Student: The target is an AraC-type arabinose-binding/dimerisation domain-containing protein from Bacteroidota.

Target sequence: MGIIFVRYLNISMETQKTKTKPFLHNISKSLTASLMAFDLPILIERMKHTPTWTIEELHAEVLFKSHVRQIVLTALRAGTEIESYQSDSSVTLQVIEGKIKIHTRNGSITLGQGKMLLIKEKMKYSLTTGEDTVLLLTIVKDTL

Starting minibinder sequence: MRRPDISFAEAVELARRKGVRPEALPHEDAEVYATSREEGVTIVYIRDPRPRYRYALFLAEDLPLVARRRIEE

Backbone model:
């Protein structure tokens, strides 16, 4: 059993307490927070203070999950190599800290802090880090 | 500290179901040493008993990834 750590600034309004309409079962529970804010610097510092920070090559914290999208804060130690596999989701990848080199069949590019990339469904790629890197991933399921 | 709840053989089978090729993971002597499970994301941490690499099998519902990092001895 996993426990979701959801971090956000307290911007939530009283609307969380007023859901009285039962027509949206699971969706209304996921929509109870009309605004969600995340303090990424704080979340990153907490992730870097985990006991396994120096050991594990990938650290991830799920910031938000619904049936259509996930937002995941990911940290990679320097020297990490990632290989992707086919996925029906698209991924928006934003470099929060550090730098990645990403390889596709069309060539490679290097993305530093502040840059972002959209990776469409079923795209294969590999990724390497030369330094400790923090990425923000938004994973969106393909919709009709 | 996250206790492993699957074996390496189970991790390979799980990865295979998600389209990860077995060649992306170490050979049969590897060990799952930790598992992290959050809603919608599972990470299986794997080490080779001859520790040249550590691996993380990252399984979001729709996004299988294999991360690895060389371990210096």
């Amino acid at each position: 059993m996993g426990i979701i750590f959801v971090r956000y600034l307290n911007i939530s309004m009283e609307t969380q307490k007023t859901k009285t309409k039962p027509f949206l079962h699971n969706i209304s529970k996921s929509l109870t927070a009309s605004l969600m804010a995340f303090d990424l610097p704080i979340l990153i510092e907490r992730m870097k203070h985990t006991p396994t920070w120096t050991i594990e090559e990938l650290h991830a914290e799920v910031l938000f999950k619904s049936h259509v999208r996930q937002i995941v804060l990911t940290a990679l130690r320097a020297g990490t190599e990632i290989e992707s596999y086919q996925s029906d989701s698209s991924v928006t990848l934003q470099v929060i800290e550090g730098k990645i080199k990403i390889h596709t069949r069309n060539g490679s590019i290097t993305l530093g802090q502040g840059k972002m990339l959209l990776i469409k469904e079923k795209m294969k790629y590999s990724l390497t880090t030369g330094e400790d890197t923090v990425l923000l991933l938004t994973i969106v399921k393909d919709t009709l | 500290m996250r206790r492993p709840d699957i074996s390496f053989a189970e991790a390979v089978e799980l990865a295979r179901r998600k389209g990860v090729r077995p060649e992306a993971l170490p050979h049969e002597d590897a060990e799952v040493y930790a598992t992290s499970r959050e809603e919608g994301v599972t990470i299986v941490y794997i080490r080779d008993p001859r520790p040249r690499y550590r691996y993380a099998l990252f399984l979001a519902e729709d996004l299988p990834l294999v991360a690895r990092r060389r371990i210096e001895e």

Tutor: All structures and binding effects here are computed estimates, untested by experiment.

Student: The first step pairs E39Q with I43R in the binder. Glu39, in a loop, rests against the target's Lys65, and Ile43, in strand 2, grazes its Leu58 and Ala60. Do these mutations leave binding intact?

Tutor: No, predicted binding is severely impaired, and no reliable bound arrangement emerges. Removing an acid beside a lysine could hurt, as could putting a long, charged arginine by nonpolar side chains, but this step cannot separate the two.

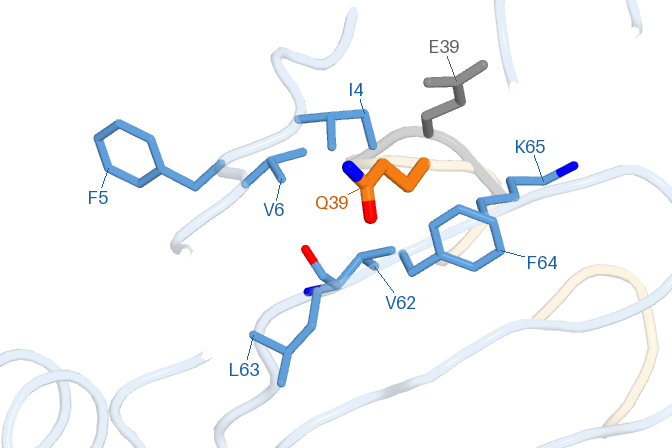
E39Q laid onto the starting pose near the target's Val62 and Lys65, with the old side chain gray, the new one orange and target residues blue. Here and below, any dashes link polar atoms that lie close in one sampled model; some don't hold up in repeat predictions, and the text doesn't count them.

Student: Next come V66W and R68S, in strand 4. Val66 pairs its backbone with the target's Glu83 and touches Tyr85. Arg68 pairs with the target's Glu81 and also forms a salt bridge to it. Where does this variant land relative to the template, our best design so far?

Tutor: Far below it in the predictions, with no dependable pose. Serine cannot keep the salt bridge, and tryptophan may crowd the paired strands. Either could be responsible.

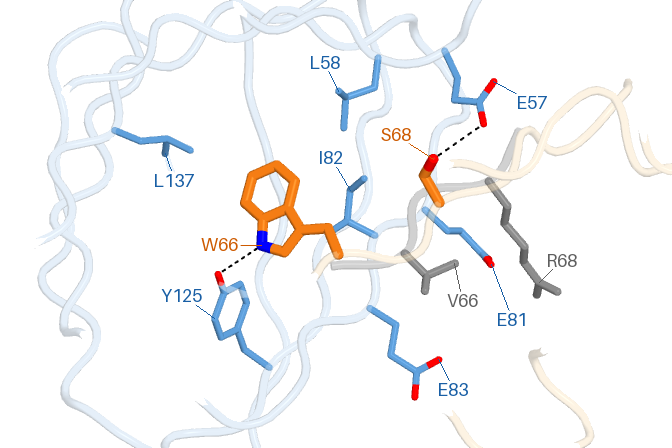
V66W and R68S, with the target's Glu81, Ile82 and Glu83.

Student: The binder's Arg2, in a loop, forms a salt bridge with the target's Glu56. Tell me whether R2S affects binding.

Tutor: It doesn't appear to in the model. Ser2 has no stable contact, and the binder's Asp62 and Arg69 each lose a hydrogen bond. A salt bridge so near the chain's end may be too mobile to contribute much. The template stays.

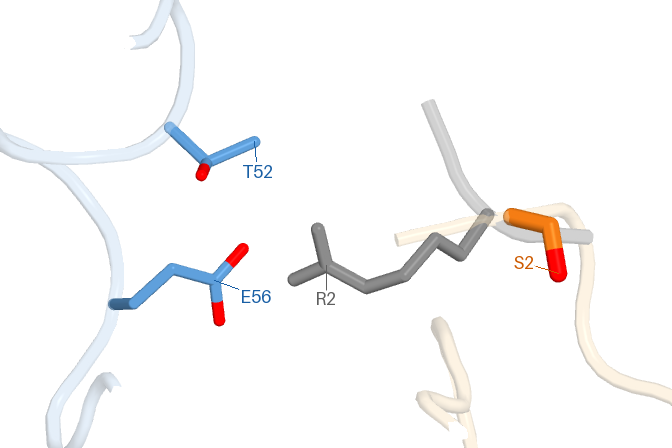
R2S, with the target's Thr52 and Glu56.

Student: The binder's loop residue Val20 leans on the target's Tyr85. Rank V20Y against the template: which binds more strongly?

Tutor: The template, by prediction. Tyr20 only brushes Tyr85. New contacts appear at the target's Thr52, Glu56 and Glu57, but others are lost at Val91, Glu81 and Ile55. The larger ring probably fits poorly and shifts the binder.

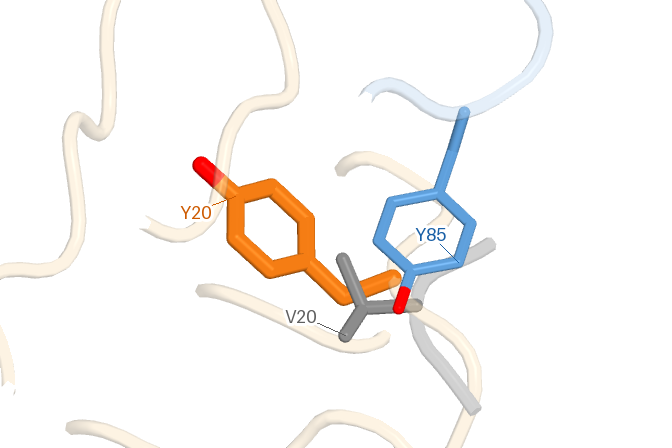
V20Y beside the target's Tyr85.

Student: Its neighbor Arg21 just skims that same tyrosine. Would R21H be worth keeping for binding?

Tutor: Not especially; predicted binding barely changes. His21 does settle against Tyr85, and the binder gains contacts with the target's Glu57 and Val62 while losing a hydrogen bond to Ser89. These may roughly cancel, and Arg21 stays.

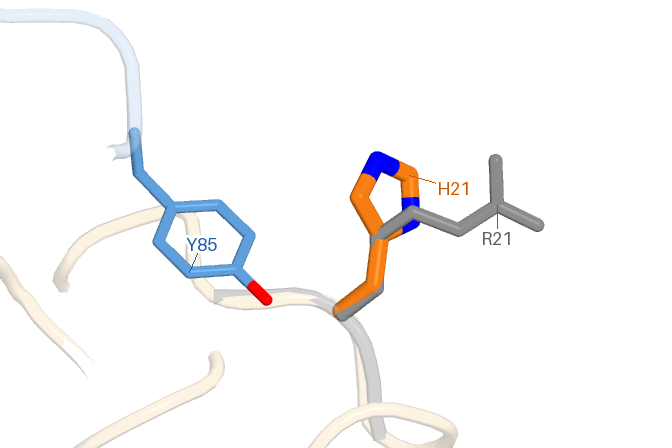
R21H beside the target's Tyr85.

Student: The binder's Glu61, in the loop before strand 4, makes salt bridges with the target's Lys65 and Lys141. Does E61D lose or gain affinity?

Tutor: It is predicted to lose a great deal, and the model finds no convincing complex. Aspartate keeps the charge but is one carbon shorter, which suggests the acid needs glutamate's reach to meet the lysines.

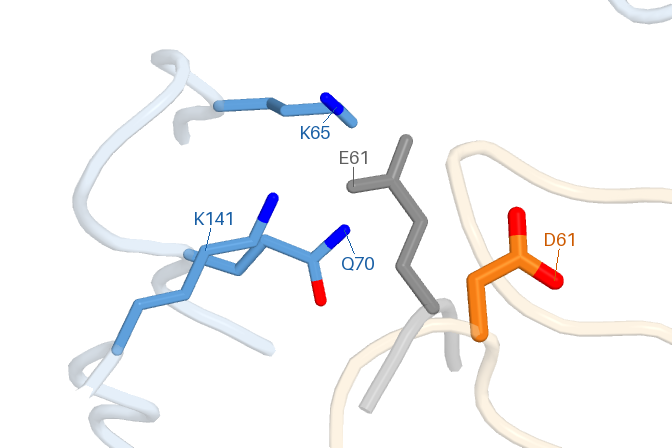
E61D laid onto the template's pose, with the target's Lys65, Gln70 and Lys141.

Student: In binder strand 1, Glu38 sits against the target's Val62. Does E38Q leave binding intact?

Tutor: Yes, and predicted binding improves. Gln38 keeps that contact and adds hydrogen bonds to the backbone of the target's Ala60 and Val62, while the binder's Tyr33 gains one to Glu57. An amide can donate as well as accept hydrogen bonds, so it likely suits this stretch of backbone better than a carboxylate. This variant becomes the template.

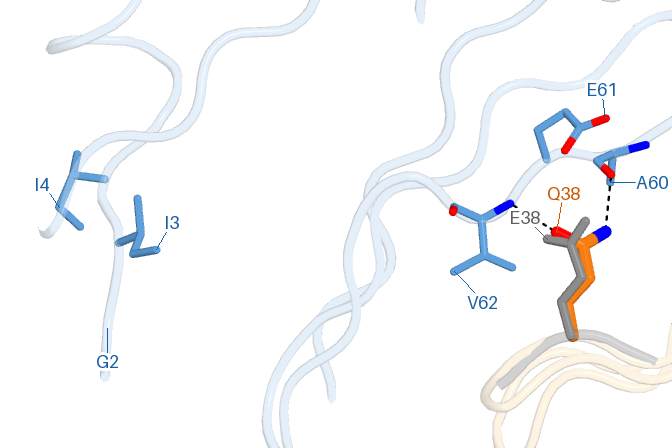
E38Q, with the target's Ala60, Glu61 and Val62.

Student: Now E39S with L63I. The binder's Glu39 touches the target's Lys65, and Leu63, in strand 4, nestles against its Val91 and Ile139. Where does the pair land?

Tutor: Below the template, as modeled. Both new residues keep those contacts, and Ile63 adds the target's Ser89. Elsewhere, the binder's Tyr33 and Tyr45 lose hydrogen bonds to Glu57 and Glu56, and Phe58 leaves the target's Leu58, despite some new contacts nearby. The binder may sit differently, but neither mutation can be singled out.

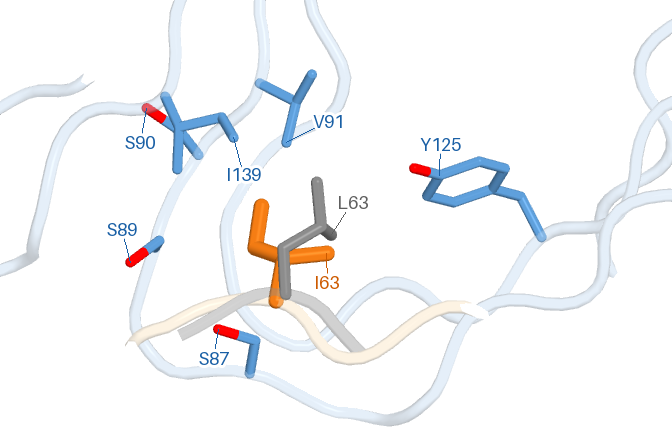
L63I, with the target's Ser89, Val91 and Ile139.

Student: Arg54, in binder strand 3, lies against the target's Glu57. Pro64, in strand 4, touches the target's Tyr85 and pairs with its backbone. Do R54D and P64A together affect binding?

Tutor: They seem to: predicted binding improves. Asp54 only grazes the target's Ile55 and Glu57, while Ala64 keeps both interactions with Tyr85. The binder's Lys18, Tyr33 and Ala56 gain packing on Gln86, Ile55 and Glu57 respectively, though a few contacts go, including Leu63's with Val91. Replacing rigid proline might ease the strand pairing, but the contacts don't show which mutation helps. Both join the template.

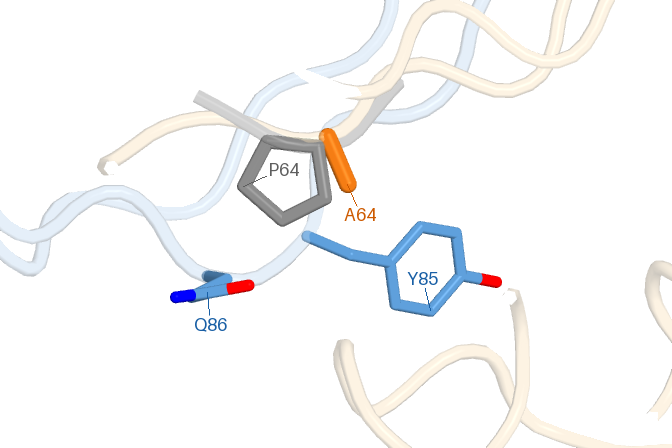
P64A, with the target's Tyr85 and Gln86.

Student: The binder's Ser7, in a loop, has no lasting contact with the target. Which binds more strongly, S7T or the template?

Tutor: Neither; they look equivalent in the model. Thr7 also stays clear of the target, so its extra methyl presumably has nothing to act on. Ser7 remains.

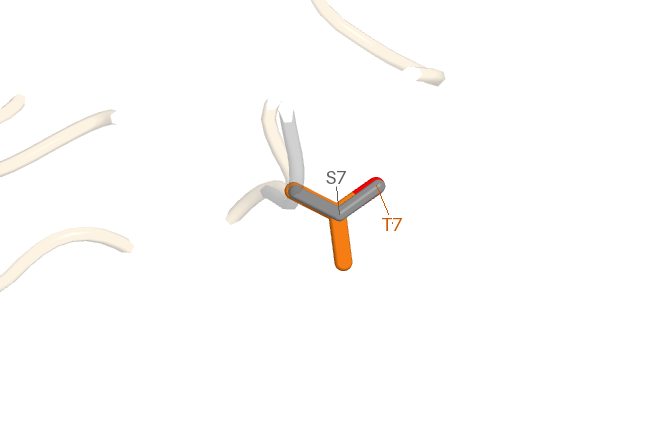
S7T, with no target residue close enough to draw.

Student: Ser36, in binder strand 1, makes no consistent contact, while Val41, in strand 2, presses on the target's Val62. Would S36D with V41L be worth keeping?

Tutor: No, predicted binding declines sharply, leaving no trustworthy pose. Leucine could overfill the space by Val62, or the new charge could be unwelcome. This step alone cannot say which.

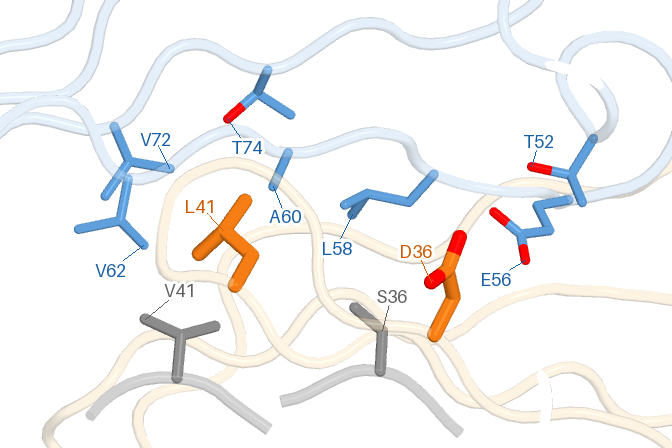
V41L and S36D laid onto the template's pose, with the target's Leu58, Ala60 and Val62.

Student: The binder's Ile43 lightly touches the target's Leu58 and Ala60. Does I43E lose or gain affinity?

Tutor: It loses heavily in the prediction. Glu43 skims only Ala60, and among other shifts the binder's Gln38 loses its hydrogen bond to that residue's backbone. A charge is probably costly on this nonpolar patch, which would also fit the earlier variant carrying I43R.

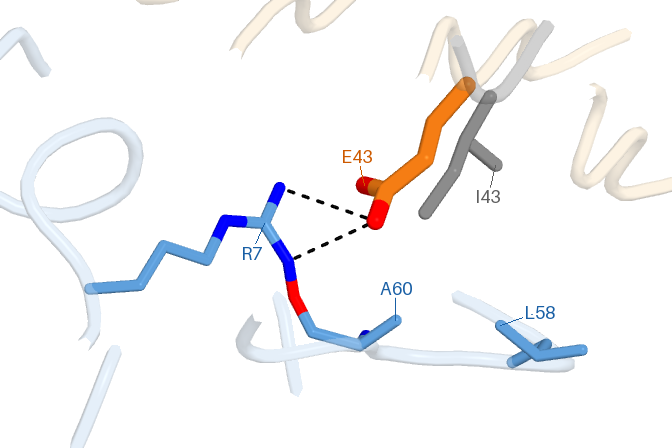
I43E, with the target's Arg7, Leu58 and Ala60.

Student: The binder's Arg68 holds the target's Glu81 through both backbone pairing and a salt bridge. Does R68Y leave binding intact?

Tutor: No, predicted binding is greatly impaired, without a reliable pose. Tyrosine could in principle keep the backbone pairing, so the likelier cause is the lost positive charge, though the ring's bulk may contribute.

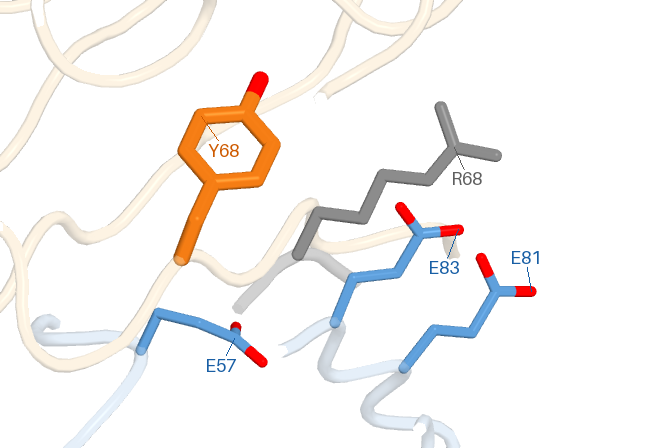
R68Y laid onto the template's pose, with the target's Glu57, Glu81 and Glu83.

Student: Where does S36D land by itself, given that the binder's Ser36 has no regular partner on the target?

Tutor: On par with the template in the model, so it isn't adopted. Asp36 brushes the target's Ala60, and the binder's Ala67 picks up Leu58. Since the aspartate is tolerated alone, V41L is the likely cause of the earlier pair's decline.

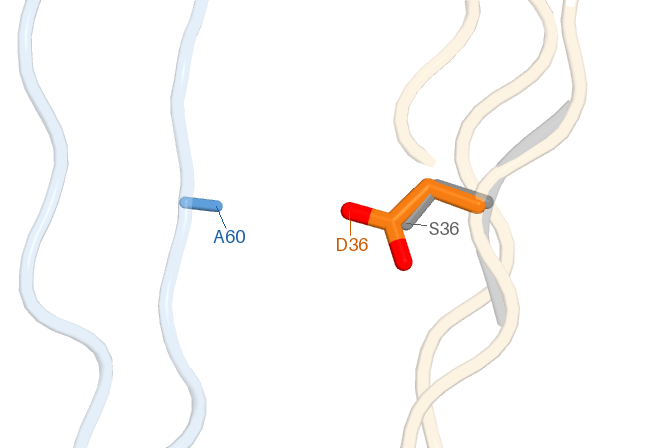
S36D beside the target's Ala60.

Student: Ala56, in binder strand 3, sits against the target's Glu57, and Arg68 has its bonds to Glu81. Tell me whether A56N with R68L affects binding.

Tutor: It seems to: modeled binding weakens greatly, and no credible complex forms. Leucine cannot make the salt bridge, and asparagine may crowd Glu57, but their effects are not separated here.

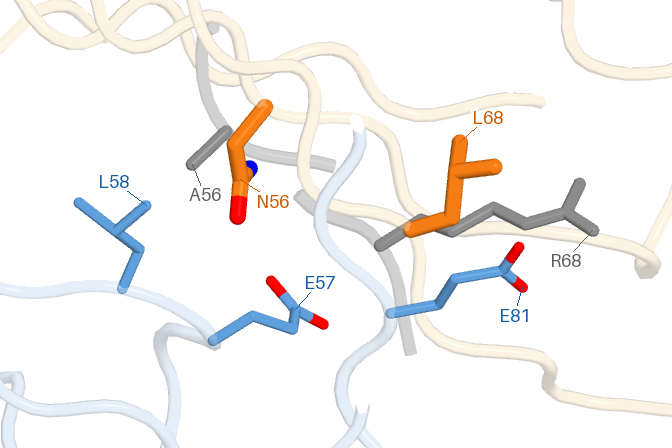
R68L and A56N, with the target's Glu57, Leu58 and Glu81.

Student: Take R68D with R69N. Next to Arg68 and its bonds to the target's Glu81, the binder's Arg69 forms a salt bridge with Glu57 and touches Gly79 and the like-charged Arg77. Which binds more strongly, variant or template?

Tutor: The template, by a wide predicted margin; the variant has no well-defined pose. Both salt bridges become impossible, and Asp68 would probably repel Glu81. How much R69N adds is unknown.

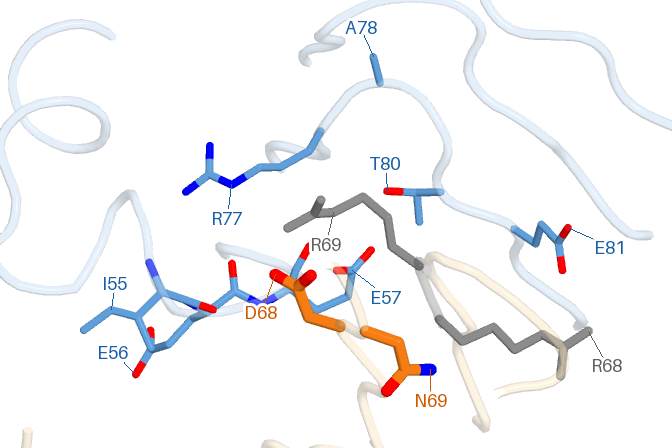
R69N and R68D laid onto the template's pose, with the target's Glu57, Arg77 and Glu81.

Student: Would R68A be worth keeping, with a methyl replacing the binder side chain that bridges to the target's Glu81?

Tutor: No, predicted binding falls steeply, again with no dependable pose. Alanine is too small to crowd anything, so losing arginine's charge and reach best explains this and fits every replacement tried there.

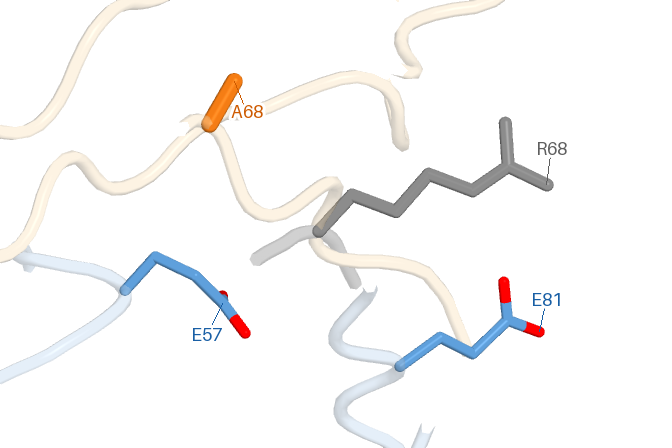
R68A laid onto the template's pose, with the target's Glu57 and Glu81.

Student: Which design is best overall?

Tutor: The template carrying E38Q, R54D and P64A, which is predicted to bind far better than the start and has a confidently modeled interface.

Final sequence: MRRPDISFAEAVELARRKGVRPEALPHEDAEVYATSRQEGVTIVYIRDPRPRYDYALFLAEDLALVARRRIEE

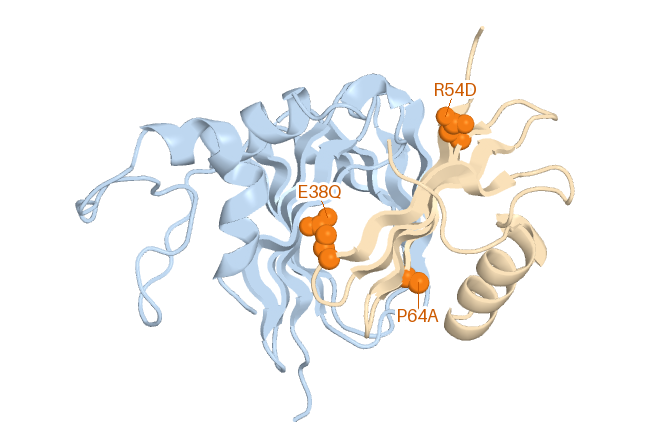
The final complex, with the target pale blue, the binder pale orange and the side chains that differ from the start as orange spheres.

Student: What does this target want from a binder?

Tutor: The predictions favor a strand that pairs its backbone with the target's Glu81, Glu83, Tyr85 and Gln86, with nonpolar binder residues such as Leu63 and Leu65 against the target's Ile139 and Ile82. Charges flank that strand: arginine at binder position 68 for the target's Glu81, and a full-length glutamate at 61 for its Lys141.

Alongside, they favor glutamine at binder position 38 for the backbone of the target's Ala60 and Val62, nonpolar isoleucine at 43, and compact valine at 20 and probably 41. Asp54 and Ala64 are supported only as a pair, while positions 2, 7, 21 and 36 tolerated the substitutions tried.

The predictions argue against replacing the binder's Arg68, shortening Glu61, placing a charge at 43, or adding bulk at 20 and probably 41.